A binder for this site on the HTH arsR-type domain-containing protein from Alphaproteobacteria faces a mixed chemical problem. Exposed alanine and leucine side chains sit among arginines and polar groups, so the binder has to cover a nonpolar patch while finding partners for the charges around it.

Target sequence: MDAEELLGRAQDASNLMKALAHEGRLMILCHLSSGEKSVTELENLLESRQAAVSQQLARLRLEGLVSARRDGKAIYYTLSDPRARRLVEVIYDMFCNSERR

Starting nanobody (VHH): QVQLVESGGGLVQAGGSLRLSCAASGFISSDSASGWYRQAPGKQRELVAAIDTDGDTNYADFVEGRFTISRGNAKNTVYLQMNSLSVEDTAVYYCATVDPYVEDDRLPYWGQGTQVTVSS

Predicted starting complex, target first:
């Protein structure tokens, strides 16, 4: 791997980390890692107002990390980036796993 | 139906500045997020900057503090102020908007693009 290619890969990784570097977005992604959720479900899980959750979902969707589907009158969100899913899992293991040494 | 129209592109010398504008025709939710993407010939479209209605922003690393994304007073207009432009910034710039209450197969809404050409 030459230096130009390595730099390009580092930039991609940096952009992904920037997209996750928000407490609200990270919490949303953590909940979505267990399966798709509606906005209402995320509001309840995060104890947050719908507008706050919806703004973060719009950002995640704009950045290609989540996708949405309609089921009747509800819109359900799911993780669409496998790198984001894996990174969220690693972060959870590092900060929330009580057996961490 | 929402249509996005970019303007403000053109030819500029290296070191120069341009201000891009994106105007929406139609309703845009107060919970939406907007952004600027760019695509140079032979390359994939890449995010330049994003902003939500609370003013929270994100910039790609290559921006290096040179660009600023902002919203207009009416919140249906998004700007990209581009300073210290270099030849590597030459691309078609696209405005994009996501309404979180609209189903996925219609989003993002995209503009037609505006060409930015930076001469050395």
């Amino acid at each position: 791997m030459d230096a130009e290619e390595l730099l390009g890969r580092a930039q991609d990784a940096s952009n992904l980390m920037k997209a996750l570097a928000h407490e609200g977005r990270l919490m949303i992604l953590c909940h979505l890692s267990s399966g798709e959720k509606s906005v209402t479900e995320l509001e309840n899980l995060l104890e947050s107002r719908q507008a706050a959750v919806s703004q973060q979902l719009a950002r995640l969707r704009l950045e290609g990390l989540v996708s949405a589907r309609r089921d009747g009158k509800a819109i359900y969100y799911t993780l669409s980036d496998p790198r984001a899913r894996r990174l969220v899992e690693v972060i959870y293991d590092m900060f929330c796993n009580s057996e961490r040494r | 139906q929402v249509q996005l129209v970019e303007s403000g592109g053109g030819l500029v010398q290296a070191g120069g500045s341009l201000r891009l504008s994106c105007a929406a025709s139609g309703f845009i939710s107060s919970d939406s997020a907007s952004g600027w993407y760019r695509q140079a010939p032979g390359k994939q479209r890449e995010l330049v900057a994003a902003i939500d209605t609370d003013g929270d922003t994100n910039y790609a690393d290559f921006v290096e503090g040179r660009f600023t994304i902002s919203r207009g007073n009416a919140k249906n207009t998004v700007y990209l102020q581009m300073n210290s432009l270099s030849v590597e910034d030459t691309a078609v710039y696209y405005c994009a908007t996501v309404d979180p209450y609209v189903e996925d197969d219609r989003l993002p809404y995209w503009g037609q693009g505006t060409q930015v050409t930076v001469s050395s």

All structures and outcomes here come from computational prediction and assessment of the interface, not from measurement. Numbering is sequential along each chain and follows no antibody scheme.

At the start, the binder's Ala33 and Val98 cover a target helix around Ala58. Binder acids form salt bridges nearby: Asp56 with the target's Arg25 and Arg59, Asp61 with Lys18, Glu103 with Arg70, and Asp104 with Arg61. Each round makes one replacement in the current lead, the best design so far.

## Round 1: A96L

The replacement under evaluation is A96L, and the result is predicted to bind more tightly than the starting design. At the base of CDR3, Ala96 only grazes the target's Leu62, whereas leucine rests against it, plausibly burying more nonpolar surface. Elsewhere, the binder's Asp31, Asp54 and Asp104 gain hydrogen bonds, while Tyr37 and Asp31 lose some packing. A96L is carried forward.

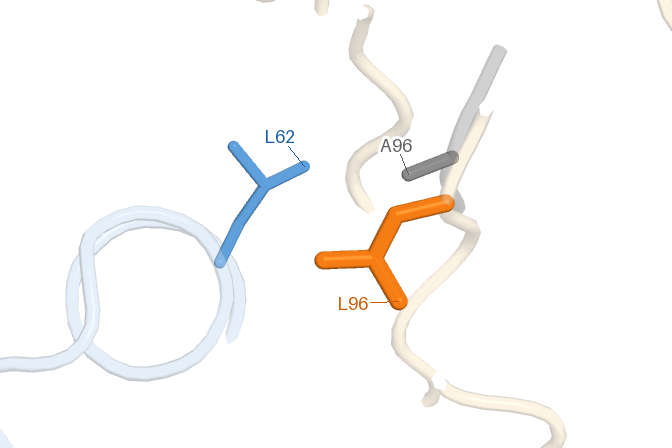
A96L beside target Leu62, with the old side chain in gray, the new one in orange and the target residue in blue. Dashes in these pictures mark polar contacts in a single prediction; the text goes by what most predictions agree on, which may be fewer bonds.

## Round 2: P100E

Engineered into the current lead, P100E greatly loosens predicted binding. Pro100 in CDR3 lies against the target's Ser54 and Ala58, and its backbone hydrogen-bonds to Tyr77. The variant cannot be placed reliably on the target, so its contacts are unknown. Swapping a compact, rigid ring for a flexible acid probably costs both fit and loop shape.

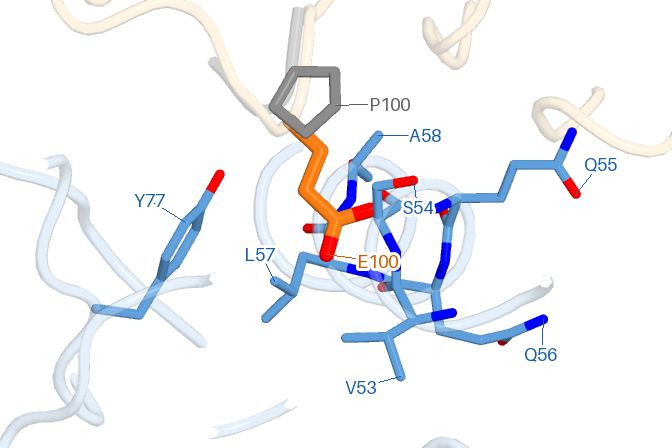
P100E laid onto the earlier design's pose, with target Val53 through Ala58 and Tyr77.

## Round 3: G35H

G35H seems to diminish predicted affinity sharply. Gly35 in CDR1 sits just within reach of the target's Leu62, and with histidine there, no trustworthy bound arrangement emerges. A likely reading is that this spot has no room for a bulky, polar ring.

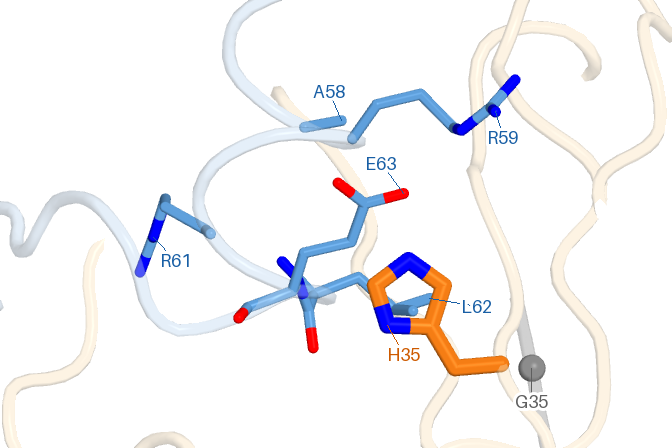
G35H laid onto the earlier design's pose, with target Ala58, Arg59, Arg61, Leu62 and Glu63.

## Round 4: E103D

Here is what E103D does to this binder: it keeps predicted affinity about the same. Either acid at this CDR3 position lies along the target's Arg69 and Arg70 and forms a salt bridge with Arg70. Aspartate adds a backbone hydrogen bond to target Arg61 without evident benefit. The charge pair apparently tolerates either length, and Glu103 stays.

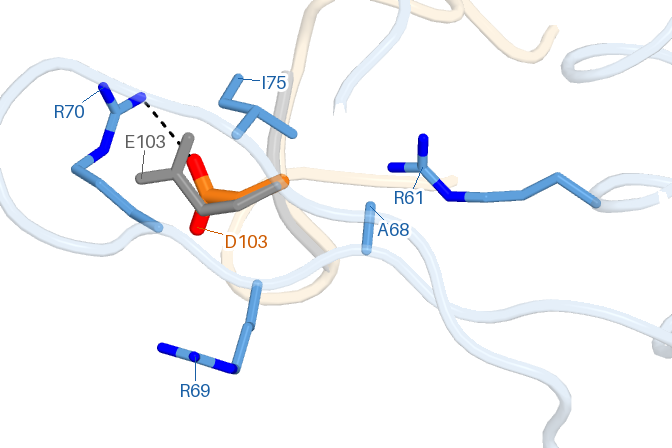
E103D with target Arg61, Ala68, Arg69, Arg70 and Ile75.

## Round 5: T53Y

The model says T53Y leaves the interface about as strong as before. In the current lead, Thr53 of CDR2 only brushes the target's Gln55, and tyrosine finds no consistent partner, so its ring seems to go unused. New backbone hydrogen bonds from binder Ser30 to target Gln55 and binder Asp61 to target Asn15 bring no net gain. Thr53 stays.

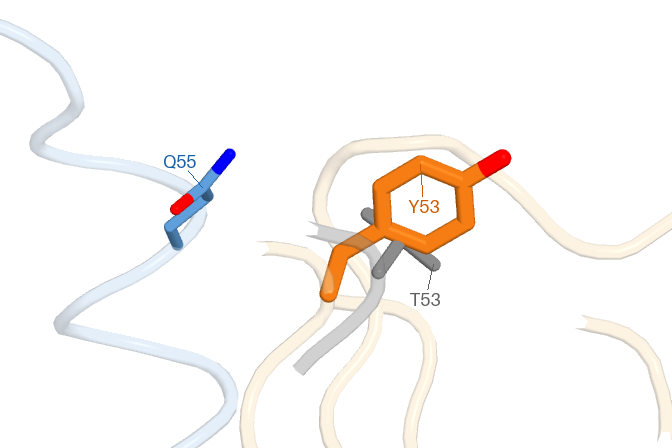
T53Y with target Gln55.

## Round 6: D52T

Against the current lead, the D52T variant wins on predicted affinity. Asp52 in CDR2 has only glancing contact with the target's Gln55 and Arg59, and threonine merely skims Gln55. Its binder neighbors adjust: Asn58 settles against Arg59, and Asp54 trades its hydrogen bond to Gln55 for packing.

An acid without a good salt bridge is costly to shield from water, which may explain why a neutral residue does better. D52T is carried forward.

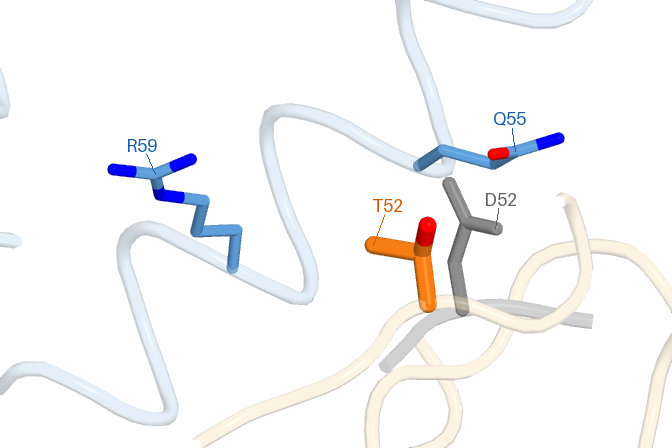
D52T with target Gln55 and Arg59.

## Round 7: V98L

This round evaluates V98L, and the result is predicted to bind far more loosely than the current lead. Val98 in CDR3 nestles among the target's Ala58, Arg61 and Leu62. Leucine still meets Arg61 and Leu62 but loses Ala58. Both side chains are hydrophobic, so shape is the likely issue: valine is shorter and branches closer to the backbone.

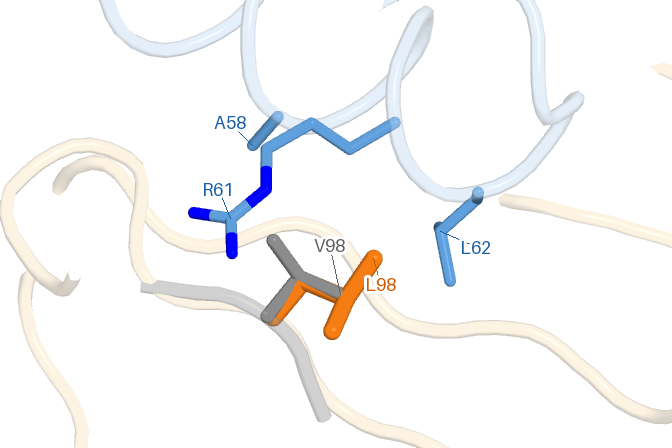
V98L with target Ala58, Arg61 and Leu62.

## Round 8: T53S

Built into the current lead, T53S preserves predicted binding. Serine hydrogen-bonds to the target's Gln55, which threonine only brushes in this lead. Such a bond may be worth little more than the bond to water that it replaces. The lead keeps Thr53.

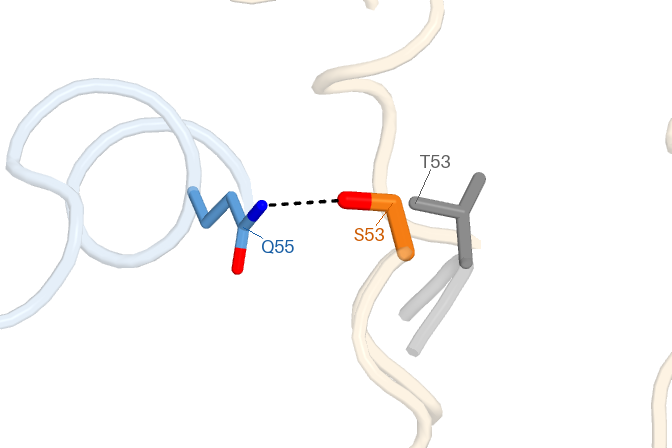
T53S with target Gln55.

## Round 9: D54T

D54T appears to cut modelled affinity by a large margin. Asp54 in CDR2 rests against the target's Gln55, but the variant docks differently, with Thr54 faintly contacting target Asp12. The aspartate may help hold the loop in a shape that suits the original docking.

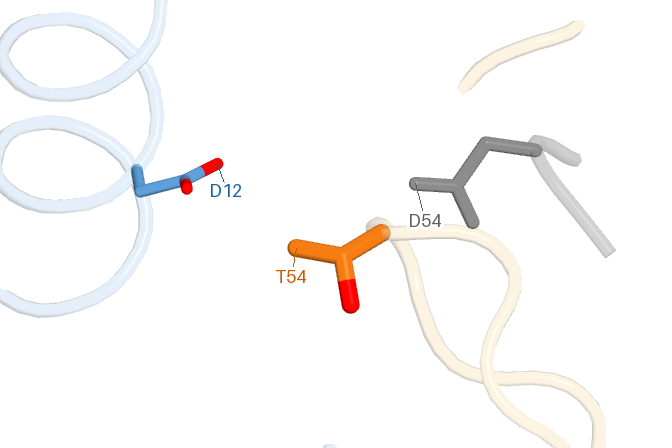
D54T with target Asp12, the old binder laid onto the new pose.

## Round 10: D54L

Here is the effect of D54L: it lowers predicted affinity. The binder again sits differently, and Leu54 lies against the target's Asp12 instead of Gln55. Leucine is close to aspartate in shape, so the loss suggests that polarity or charge matters here.

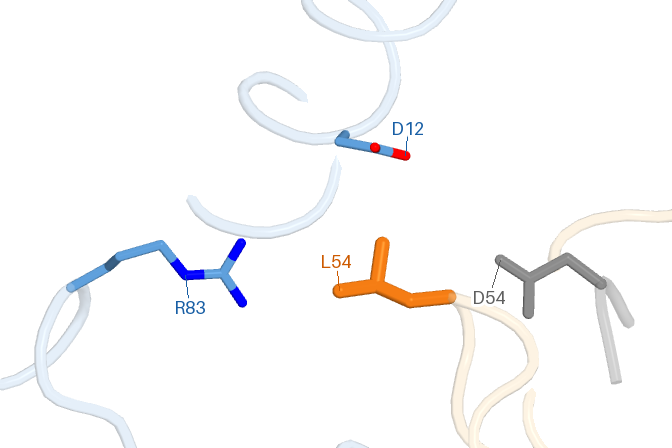
D54L with target Asp12 and Arg83, the old binder laid onto the new pose.

## Round 11: D54G

According to the model, D54G weakens the interface. The contact with target Gln55 disappears, glycine finds no lasting substitute, and the docking changes again. Because removing the side chain also hurts, crowding alone cannot explain this position. Threonine, leucine and glycine all lack the carboxylate, which may be what favors the lead's orientation, and Asp54 stays.

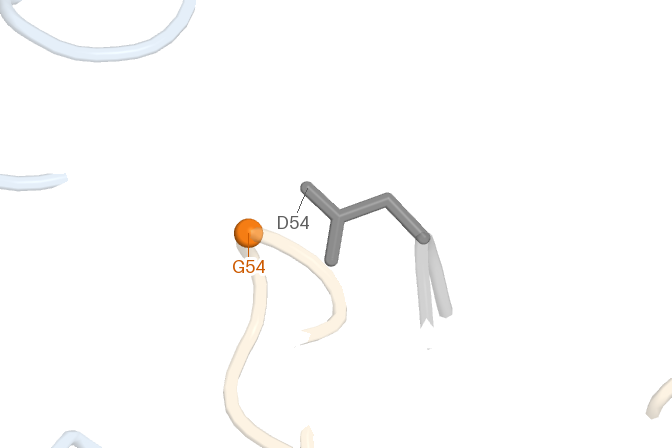
D54G with the old binder laid onto the new pose and no target residue close enough to draw.

## Round 12: V98F

Against the current lead, the V98F variant loses heavily on predicted affinity. Like leucine, phenylalanine contacts the target's Arg61 and Leu62 but gives up Ala58. Binder Tyr37 regains its packing against Leu62, while binder Asp31 loses its hydrogen bond to target Ser54. The failure of both larger residues suggests a space sized for valine.

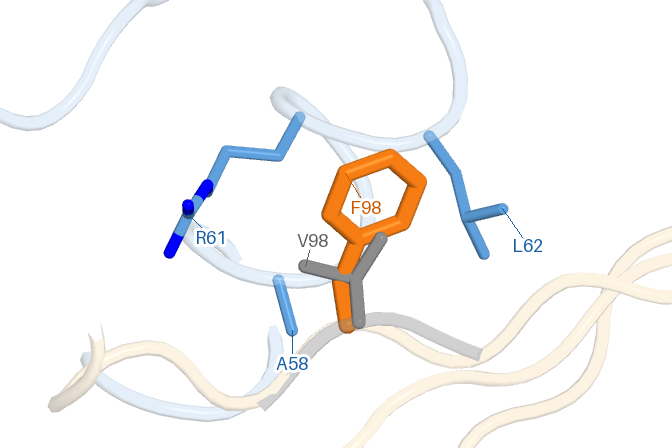
V98F with target Ala58, Arg61 and Leu62.

## Round 13: L107S

Under evaluation now is L107S, which gives a binder predicted to be tighter than the current lead. Leu107 in CDR3 makes only marginal contact with the target's Arg61, whereas Ser107 hydrogen-bonds to it through the backbone. Binder Glu103 also gains a backbone bond to Arg61, and Thr52 meets target Arg59, though Asp31 loses its bond to target Ser54.

Since the new bonds use the backbone, the small polar side chain probably helps indirectly, by letting the loop settle around the arginine. L107S is carried forward.

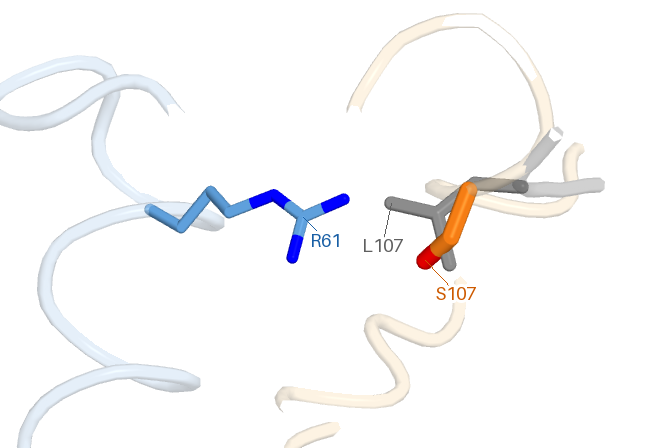
L107S with target Arg61.

## Round 14: V102G

Introduced into the current lead, V102G loosens predicted binding. This CDR3 position keeps its backbone hydrogen bond to the target's Arg61, and a like-charge approach between binder Arg106 and target Arg70 even disappears. The contacts therefore do not explain the loss, although glycine may make the loop too flexible.

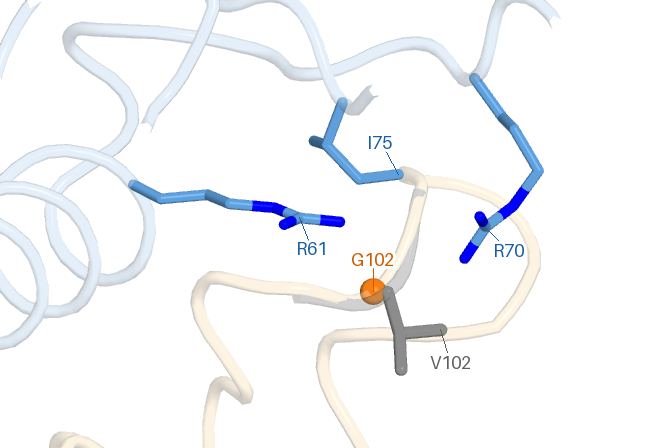
V102G with target Arg61, Arg70 and Ile75.

## Round 15: D31N

D31N seems to leave predicted affinity intact. Asp31 in CDR1 lies against the target's Ala51, Ser54 and Gln55. Asparagine drops the Ala51 contact but adds hydrogen bonds to Ser54 and Gln55. The even trade suggests that a negative charge is optional here, and the lead retains Asp31.

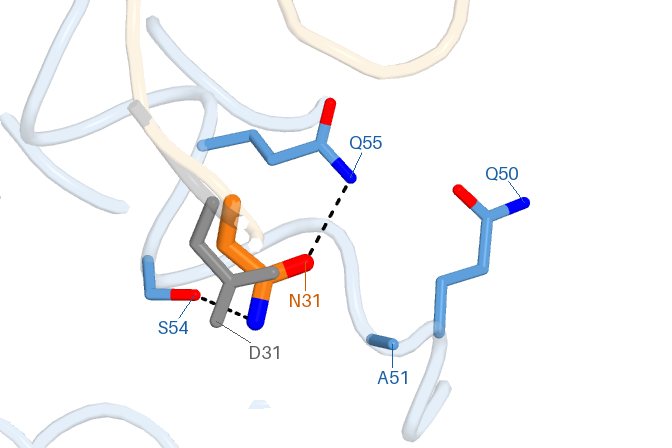
D31N with target Gln50, Ala51, Ser54 and Gln55.

## Round 16: T52I

Here is what T52I does: it leaves computed affinity essentially unchanged. Thr52 now sits against the target's Gln55 and Arg59, and isoleucine does the same. Threonine's hydroxyl thus looks dispensable, consistent with a preference for an uncharged, branched residue. Thr52 stays.

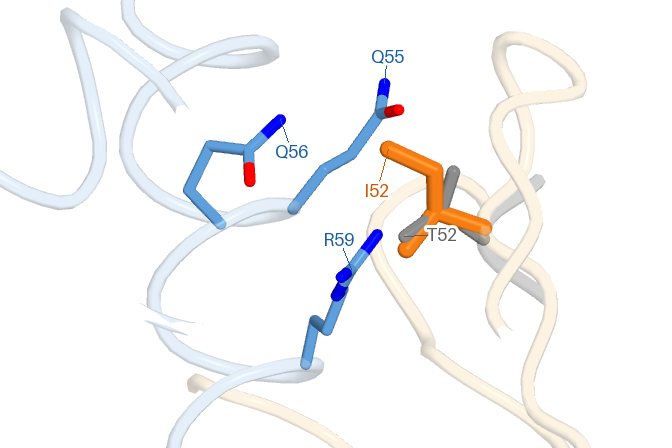
T52I with target Gln55, Gln56 and Arg59.

## Round 17: D99G

The model says D99G greatly weakens the interface. The backbone of Asp99 in CDR3 hydrogen-bonds to the target's Arg61, whereas glycine only grazes Arg61 and Tyr77. Binder Ser107 gains a bond to Arg61, but Pro100 loses its contact with target Ala58, Tyr101 its bond to Ser54, and Asp31 its packing against Gln55. Such widespread losses suggest that Asp99 organizes the loop.

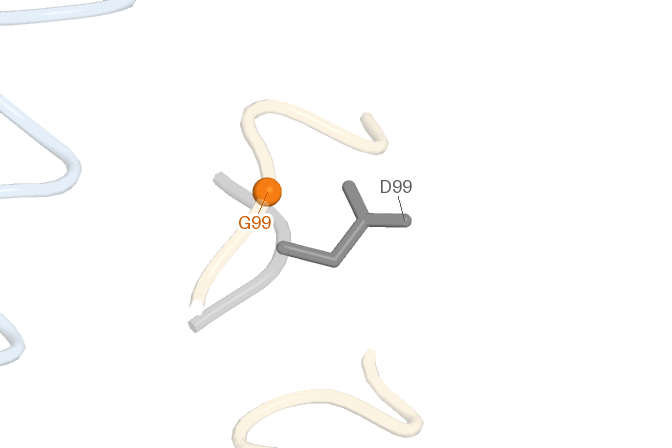
D99G, with no target residue close enough to draw.

## Round 18: A33M

Against the current lead, the A33M variant loses on predicted affinity. Ala33 in CDR1 fits against the target's Ala58 and Arg59, and methionine keeps these while also reaching Leu62. The binder's Leu47 and Tyr101 gain packing too, but Asp31 loses its packing against target Gln55, Asp54 its backbone bond to that residue, and Thr52 its contact with Arg59. The longer side chain may wedge its neighbors away from the helix, and Ala33 stays.

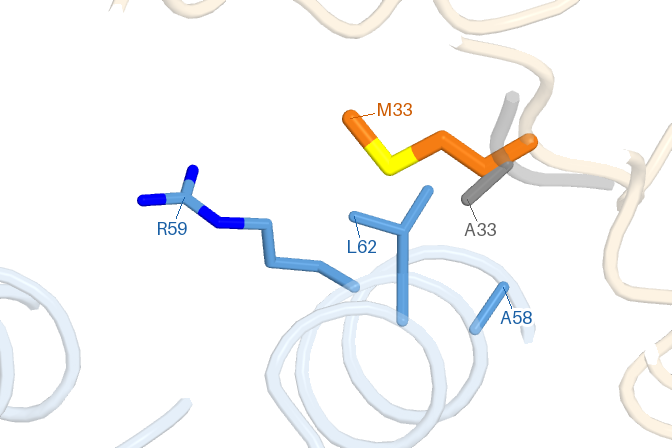
A33M with target Ala58, Arg59 and Leu62.

## The resulting design

The best design overall is the lead from round 13, which carries A96L, D52T and L107S. It is predicted to bind far better than the start, with moderate confidence in the modelled interface.

Final sequence: QVQLVESGGGLVQAGGSLRLSCAASGFISSDSASGWYRQAPGKQRELVAAITTDGDTNYADFVEGRFTISRGNAKNTVYLQMNSLSVEDTAVYYCLTVDPYVEDDRSPYWGQGTQVTVSS

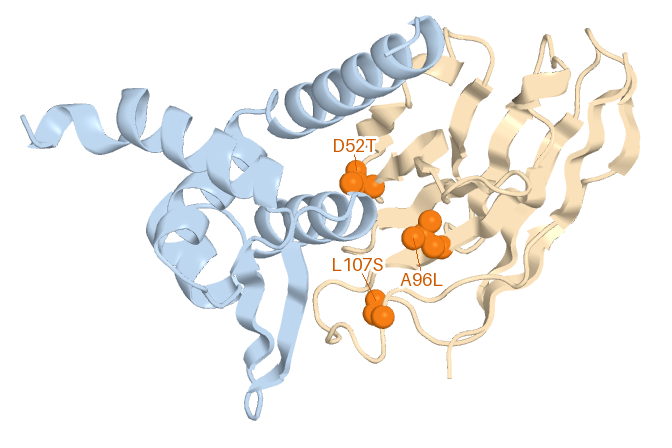
The whole final complex, with the target in pale blue, the binder in pale orange and the side chains that differ from the start as orange spheres.

## What this target wants

The predictions favor closely sized nonpolar residues over the target's Ala58 and Leu62. On the binder, that means a small Ala33, Gly35 with no side chain, a compact Val98 and a rigid Pro100. Extra bulk helps at position 96, where leucine reaches Leu62.

Around this center, the favored design pairs the binder's Asp56, Asp61, Glu103 and Asp104 with the target's basic residues, although only position 103 is tested, and it accepts either acid. Target Arg61 is also held by the CDR3 backbone, which appears best supported by Asp99, Val102 and a small, polar Ser107. Near target Gln55, the predictions favor an uncharged threonine or isoleucine at binder position 52 and aspartate at 54, while positions 31 and 53 tolerate the alternatives tried.

The changes to avoid, on these predictions, are larger side chains at binder positions 33, 35 and 98, glycine at 99 or 102, glutamate in place of Pro100, and the loss of Asp54.